# Reading a minibinder's interface with a bacterial HEPN protein

Our starting design is a helical minibinder of 74 residues, modelled against a bacterial HEPN domain-containing protein.

Target: MAGRMNTYAEFAENDYKFFRQSYDSGNKGSALAALGQSICERYLKHIISECAHPENESEAVSKESVLRTHSLRRLMRYISGDMGIDIPDETESALDRIDGFYFTTRYPGDDSFIPTERDIDRADKAVHLCRDFVFQTMSEIEQK

Starting design: LKEELDNIEEYSPEERAALAEKYRSMDLAEIREAAKSYVGIEDLIKYVENLSDSTLNTFRDDVVDEFEGKPANQ

Folding the sequences together gives this model.
């Protein structure tokens, strides 16, 4: 709790615990779809924040810019392209399928967004796979 | 739209200015179609169909601001 509470992974873990409790209780609100995307965003940003080390102004601007995005695809492209860290195909596919749920929290409409059970199940799968990928990746980097 | 935003760092300043002007000049019907393309997810496309004009104007402004290089304030 104290000490290193500031990392993206620590914030993602807190939201992950809430996601588990809500999902397991059958919560159906639009918040679960968007929360799942937000959790994945923070897990991916953890890799970038901790492990991308810009060597010039252009790279520093690029890192700062990607850390502001809500696009899971843009985050994945930075990780696999600029950082050279492979993302498993199943993880990448799961993240692609939920990329966009953030929209409803930023641009609320007159009607509430009501995710289907499939949308929430996809968010749950993406959260699991993203979390596993990030912990494995950080473990490998820290060993080196 | 989404592809352009996801690849924003690959554009020159001149290309970003052109993209900003492209979206700034769109009417609300055109922006709604851009938002549908942006979200991609079928259930969200239905949601975008019902966005108010005010919300669509906000979305257009945010898109323009992103291409112009202004930091997001939200």
């Amino acid at each position: 709790m104290a000490g290193r509470m500031n990392t993206y992974a620590e914030f993602a873990e807190n939201d992950y615990k809430f996601f588990r409790q809500s999902y397991d209780s059958g919560n159906k609100g639009s918040a679960l779809a968007a929360l799942g995307q937000s959790i994945c965003e923070r897990y991916l940003k953890h890799i970038i924040s901790e492990c991308a080390h810009p060597e010039n102004e252009s790279e520093a601007v690029s890192k700062e810019s990607v850390l502001r995005t809500h696009s899971l695809r843009r985050l994945m492209r930075y990780i696999s392209g600029d950082m050279g860290i492979d993302i498993p195909d199943e993880t990448e596919s799961a993240l692609d399928r939920i990329d966009g749920f953030y929209f409803t929290t930023r641009y609320p409409g007159d009607d509430s967004f009501i995710p289907t059970e499939r949308d929430i199940d996809r968010a749950d799968k993406a959260v699991h796979l993203c979390r596993d990928f990030v912990f494995q990746t950080m473990s490998e980097i820290e060993q080196k | 739209l989404k592809e352009e935003l996801d690849n924003i760092e690959e554009y020159s300043p001149e290309e970003r200015a052109a993209l900003a002007e492209k979206y700034r000049s769109m009417d609300l019907a055109e922006i709604r179609e851009a938002a549908k393309s942006y979200v991609g997810i079928e259930d969200l496309i239905k949601y975008v169909e019902n966005l108010s004009d005010s919300t669509l104007n906000t979305f257009r402004d945010d898109v323009v601001d992103e291409f112009e290089g202004k930091p997001a304030n939200q």

The binder's first helix lies along a charged stretch of the target that includes Arg74, Arg77 and Asp99. Its third, fourth and fifth helices meet an aromatic patch formed by the target's Phe101, Phe103, Tyr107 and Phe113. All structures and changes in binding here are computed, not measured. Each mutant is made from, and compared with, the current lead, which at first is the starting design.

## Aspartate 43 to serine

Problem: Binder Asp43, in the fourth helix, rests on target Phe113 and hydrogen-bonds to Thr116, close to the target's Asp119. What is the predicted verdict on serine?

Solution: Beneficial, and this mutant becomes the current lead. Serine keeps the Phe113 contact and hydrogen-bonds to Asp119, probably turning a repulsion between acids into an attraction.

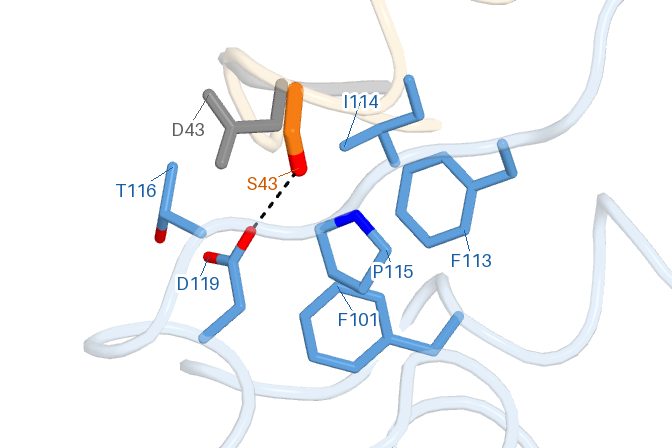
Aspartate 43 to serine near target Phe113, Thr116 and Asp119, with the old side chain gray, the new one orange and the target blue. Only one of the repeated predictions is pictured each time, with dashes for its possible hydrogen bonds; only those that persist from model to model count as bonds in the text.

## Glutamate 66 to aspartate

Problem: Binder Glu66, in the fifth helix, forms a salt bridge with target Arg74. Is aspartate predicted to gain affinity?

Solution: No, computed affinity is about unchanged, so the lead stays. The shorter acid finds no lasting partner, suggesting that this bridge contributes little.

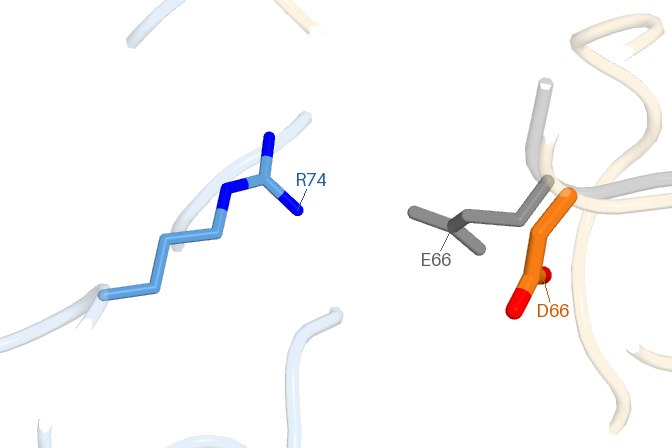
Glutamate 66 to aspartate beside target Arg74.

## Serine 43 to isoleucine

Problem: Binder Ser43 touches target Phe113 and hydrogen-bonds to Asp119. With isoleucine, should we expect improvement?

Solution: No, expect a steep decline. Isoleucine still meets Phe113, but the hydrogen bond is gone, and binder Tyr47 loses target Ser112. A branched, wholly nonpolar side chain may fit poorly beside Asp119.

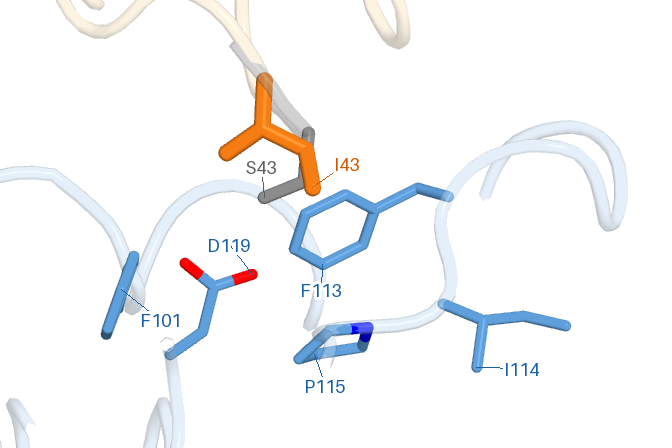
Serine 43 to isoleucine near target Phe113 and Asp119.

## Lysine 2 to glutamate

Problem: In the first helix, binder Lys2 hydrogen-bonds to target Ser71 and forms a salt bridge with Asp99. Does the glutamate mutant outperform the current lead in modelled binding?

Solution: No, it underperforms. Glutamate pairs with target Arg73 instead, and binder Asp6 loses its own bond to Ser71. The new bridge apparently cannot repay those losses.

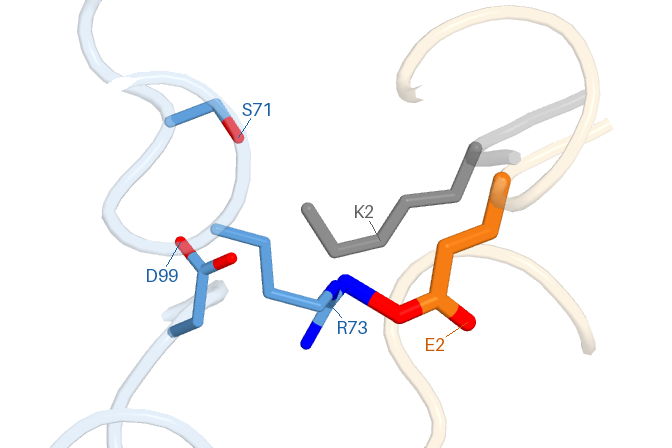
Lysine 2 to glutamate among target Ser71, Arg73 and Asp99.

## Isoleucine 41 to glycine

Problem: Binder Ile41, in the loop before the fourth helix, lies against target Ile98 and Phe101. Would you classify glycine as enhancing, reducing or neutral for predicted affinity?

Solution: Affinity-reducing in the model. Glycine holds no contact, so the likely cost is lost hydrophobic packing, perhaps with a floppier loop.

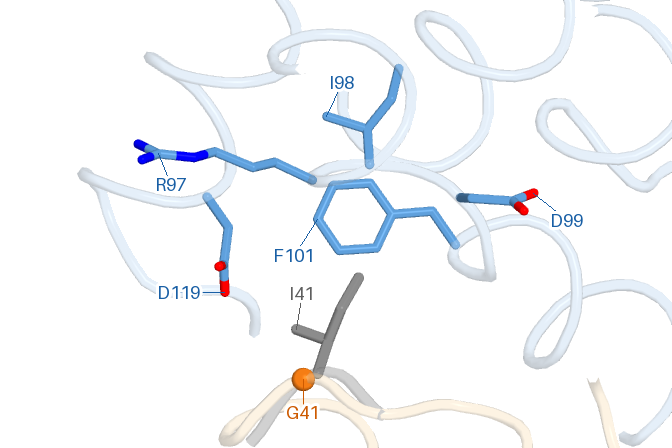
Isoleucine 41 to glycine near target Ile98 and Phe101.

## Aspartate 62 to tyrosine

Problem: Binder Asp62, in the fifth helix, forms a salt bridge with target Arg106 and both touches and hydrogen-bonds to Tyr107. What is the computed verdict on tyrosine?

Solution: Detrimental. The ring leans on Tyr107, but both polar links disappear. They seem to be worth more than added bulk.

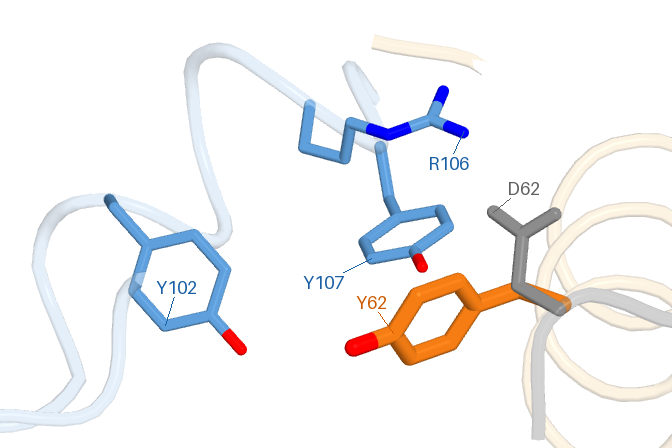
Aspartate 62 to tyrosine beside target Arg106 and Tyr107.

## Tyrosine 47 to asparagine

Problem: Binder Tyr47, in the fourth helix, nestles among target Phe103, Thr104, Pro108, Gly109, Ser112 and Phe113, hydrogen-bonding to the backbone of Tyr107 and Gly109. Does asparagine raise predicted affinity?

Solution: No, predicted affinity falls sharply, and the binder can no longer be placed reliably. Asparagine is presumably too short to fill the pocket and reach that backbone.

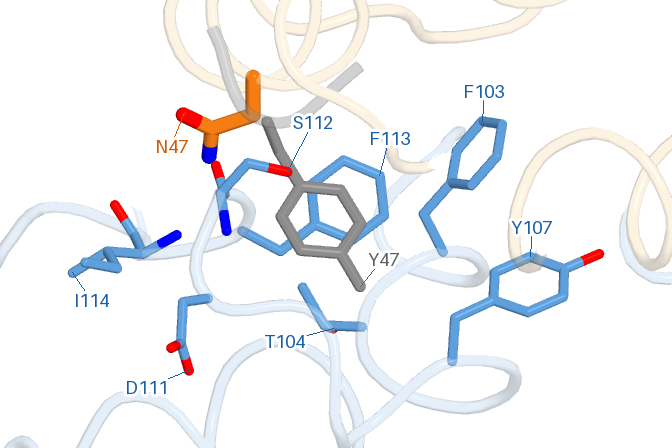
Tyrosine 47 to asparagine near target Phe103, Tyr107 and Phe113.

## Tyrosine 47 to aspartate

Problem: The current lead retains Tyr47, with the same packing and backbone bonds. Should we expect aspartate to improve the binder?

Solution: No, expect a large decline, again without a trustworthy pose. Both short polar replacements fare badly, which points to the missing tyrosine more than to charge.

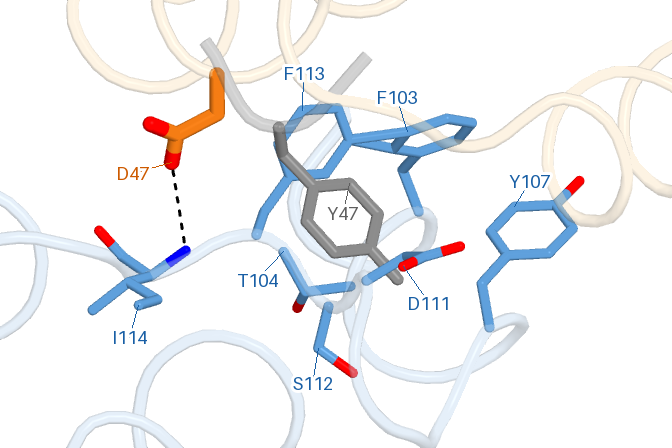
Tyrosine 47 to aspartate near target Phe103, Tyr107 and Phe113.

## Aspartate 6 to glycine and glutamate 9 to aspartate

Problem: In the first helix, binder Asp6 hydrogen-bonds to target Ser71 and touches Arg73, close to the like-charged Asp99. Binder Glu9 pairs with target Arg74. Is the double mutant predicted to outperform the current lead?

Solution: Yes, it does, and both mutations are carried forward. Gly6 only grazes the target's arginines, while Asp9 keeps the Arg74 bridge and adds contact with Tyr78. Binder Glu3 gains a bridge to target Arg73, and binder Lys2 trades its Asp99 bridge for a bond to the Asp96 backbone. Relieved repulsion may help, but neither mutation can be credited alone.

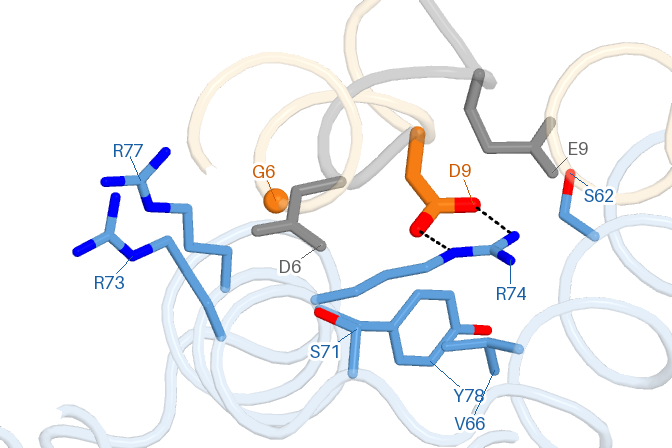
Aspartate 6 to glycine and glutamate 9 to aspartate near target Ser71, Arg73, Arg74 and Tyr78.

## Aspartate 9 to glutamate and glutamate 66 to leucine

Problem: Binder Asp9 and Glu66 both bridge to target Arg74. Asp9 also touches target Tyr78, and Glu66 hydrogen-bonds to Thr69. How would you classify this pair's effect on computed affinity?

Solution: Strongly affinity-reducing, by prediction. Neither new residue keeps a stable contact. Since the Glu66 bridge was dispensable earlier, losing both links to Arg74 may be the trouble, though we cannot apportion the blame.

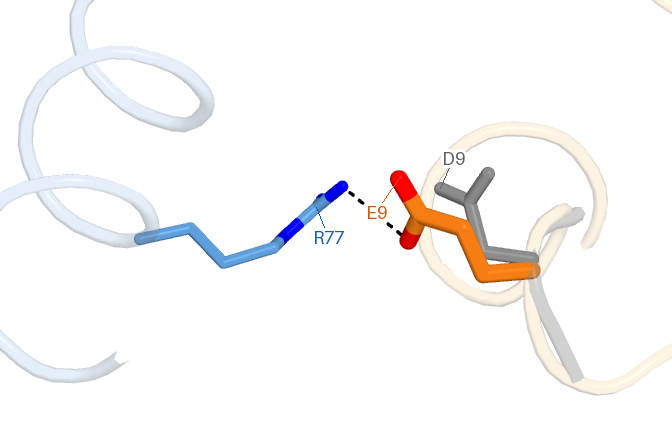
Aspartate 9 to glutamate with target Arg77, the old binder laid onto the new pose.

## Asparagine 73 to serine

Problem: Binder Asn73, in the tail, has no regular partner on the target. What verdict does the model give serine?

Solution: Neutral, so the lead stands. Serine is equally unengaged, and a lost backbone bond from binder Gly69 to target Arg68 appears to matter little.

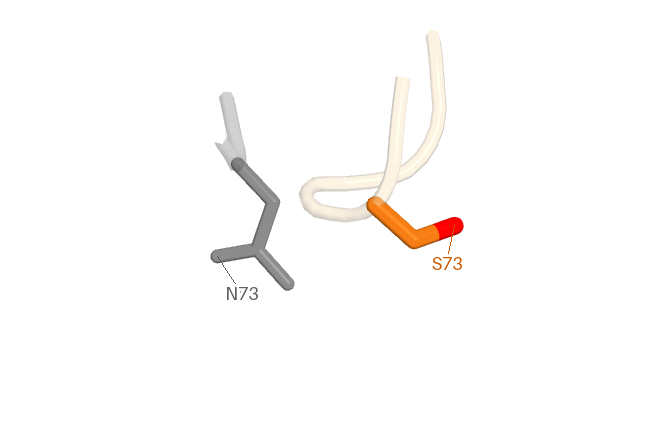
Asparagine 73 to serine, the old binder laid onto the new pose, with no target residue close enough to draw.

## Glycine 69 to glutamate

Problem: Binder Gly69, just beyond the fifth helix, hydrogen-bonds through its backbone to target Arg68. Is glutamate a predicted gain in affinity?

Solution: No, modelled affinity stays about level, and we keep glycine. Glutamate touches target Ser65 and bridges to Arg74, perhaps just exchanging one peripheral contact for others.

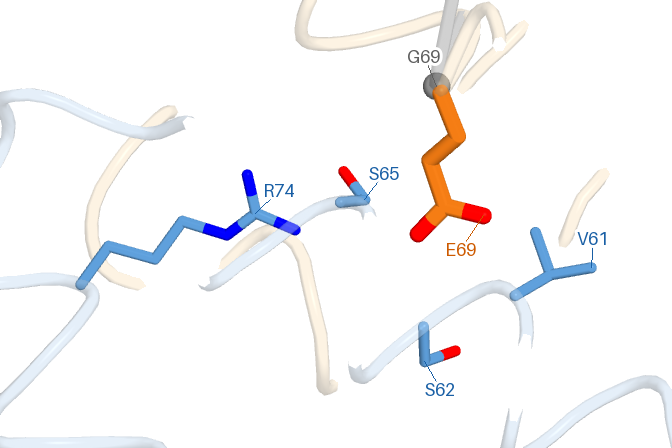
Glycine 69 to glutamate near target Ser65 and Arg74.

## Tyrosine 38 to asparagine

Problem: Binder Tyr38, in the third helix, lies against target Tyr102 and Phe103 and hydrogen-bonds to Asp99. If we introduce asparagine, should we expect improvement?

Solution: No, expect a severe decline, with no dependable placement of the binder. A small amide probably cannot replace the ring's packing on this aromatic surface.

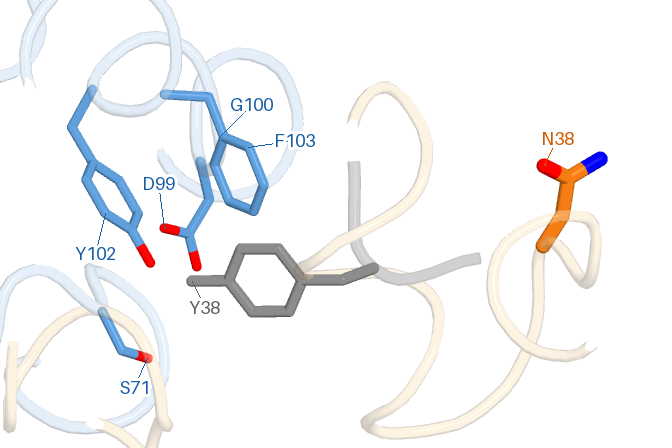
Tyrosine 38 to asparagine, laid onto the earlier design's pose, near target Asp99, Tyr102 and Phe103.

## Phenylalanine 59 to histidine and alanine 72 to tryptophan

Problem: Binder Phe59, in the fifth helix, sits against target Phe103 and Tyr107, while Ala72 in the tail just brushes target Arg68. Does this mutant beat the current lead in computed binding?

Solution: No, it falls far short. Histidine keeps both neighbors and tryptophan reaches target His70 and Tyr102, but binder Tyr47 loses both backbone bonds. That disturbance may explain the drop, and either mutation could cause it.

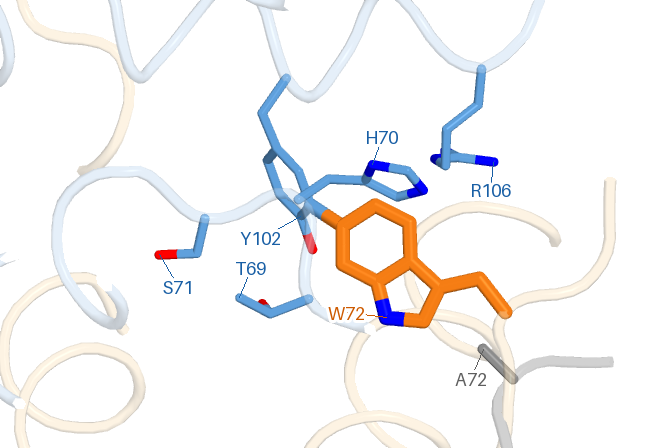
Alanine 72 to tryptophan near target His70 and Tyr102.

## Serine 43 to tyrosine

Problem: Binder Ser43 still touches target Phe113 and hydrogen-bonds to Asp119. Is tyrosine enhancing, reducing or neutral for predicted affinity?

Solution: Strongly affinity-enhancing in the model, and this mutant becomes the current lead. Tyrosine spreads across target Phe101, Phe113, Ile114, Pro115 and Asp119, and binder Lys46 also meets Phe113. Unlike isoleucine, a long, flat side chain with a polar tip seems able to cover this surface while tolerating the nearby acid.

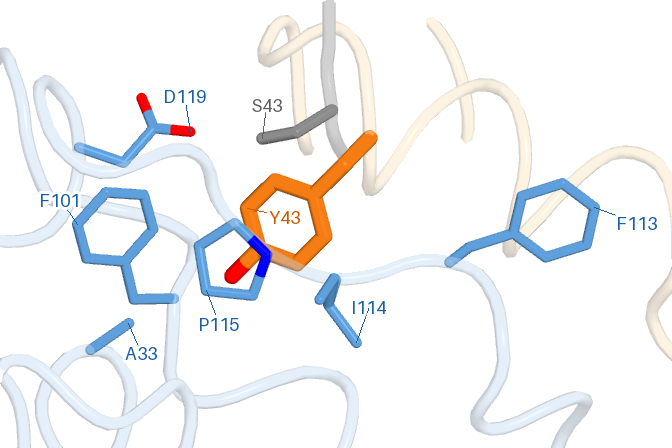
Serine 43 to tyrosine among target Phe101, Phe113, Ile114, Pro115 and Asp119.

## Leucine 44 to isoleucine

Problem: Binder Leu44, in the fourth helix, rests against target Phe101. What is the predicted verdict on isoleucine?

Solution: Highly detrimental. Isoleucine adds contacts with target Phe103 and Thr104, yet binder Tyr38 loses its hold on Tyr102. Branching near the backbone may shift the helices, although the contacts alone hardly explain so large a drop.

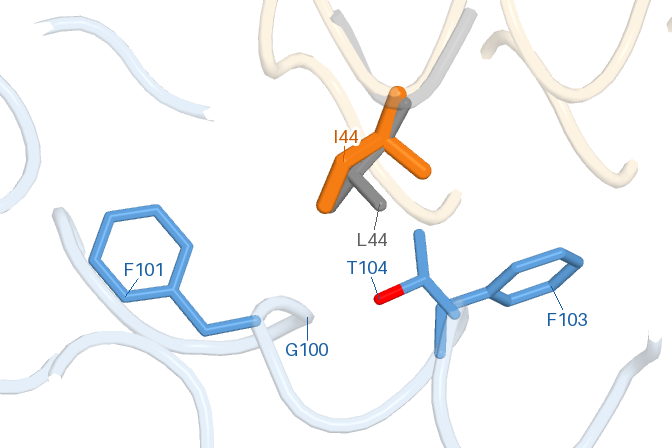
Leucine 44 to isoleucine near target Phe101, Phe103 and Thr104.

## What this target wants from a binder

The best design carries Gly6, Asp9 and Tyr43. It has a confidently modelled interface and is predicted to bind far better than the start.

Final design: LKEELGNIDEYSPEERAALAEKYRSMDLAEIREAAKSYVGIEYLIKYVENLSDSTLNTFRDDVVDEFEGKPANQ

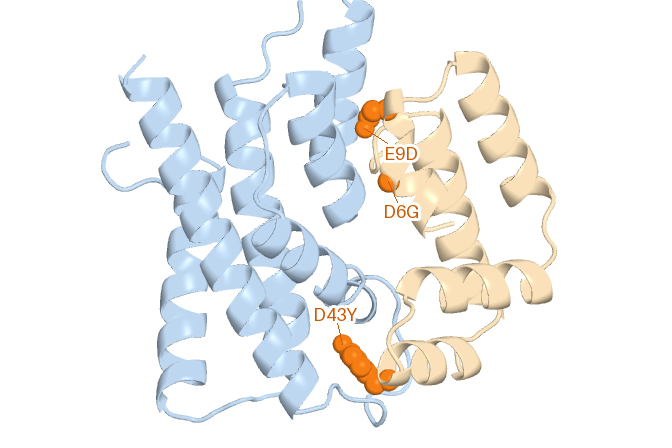
The final complex, with the target pale blue, the binder pale orange and side chains that differ from the start as orange spheres.

The predictions favor binder tyrosines at 38, 43 and 47 against the target's aromatic patch, with Tyr47 also bonding to the loop backbone. Around them, they favor keeping Ile41 and Leu44 on target Phe101, and more tentatively Phe59 on Phe103 and Tyr107.

At the polar edges, they favor binder Asp62 opposite target Arg106, lysine over glutamate at 2, and Gly6 together with Asp9, which pairs with target Arg74. The single mutations at binder positions 66, 69 and 73 make little predicted difference.

They argue against short polar residues at binder positions 38 and 47, aspartate or isoleucine at 43, isoleucine at 44, and giving up both bridges to target Arg74. Extra contacts are not enough when the modelled grip of Tyr38 or Tyr47 slips in exchange.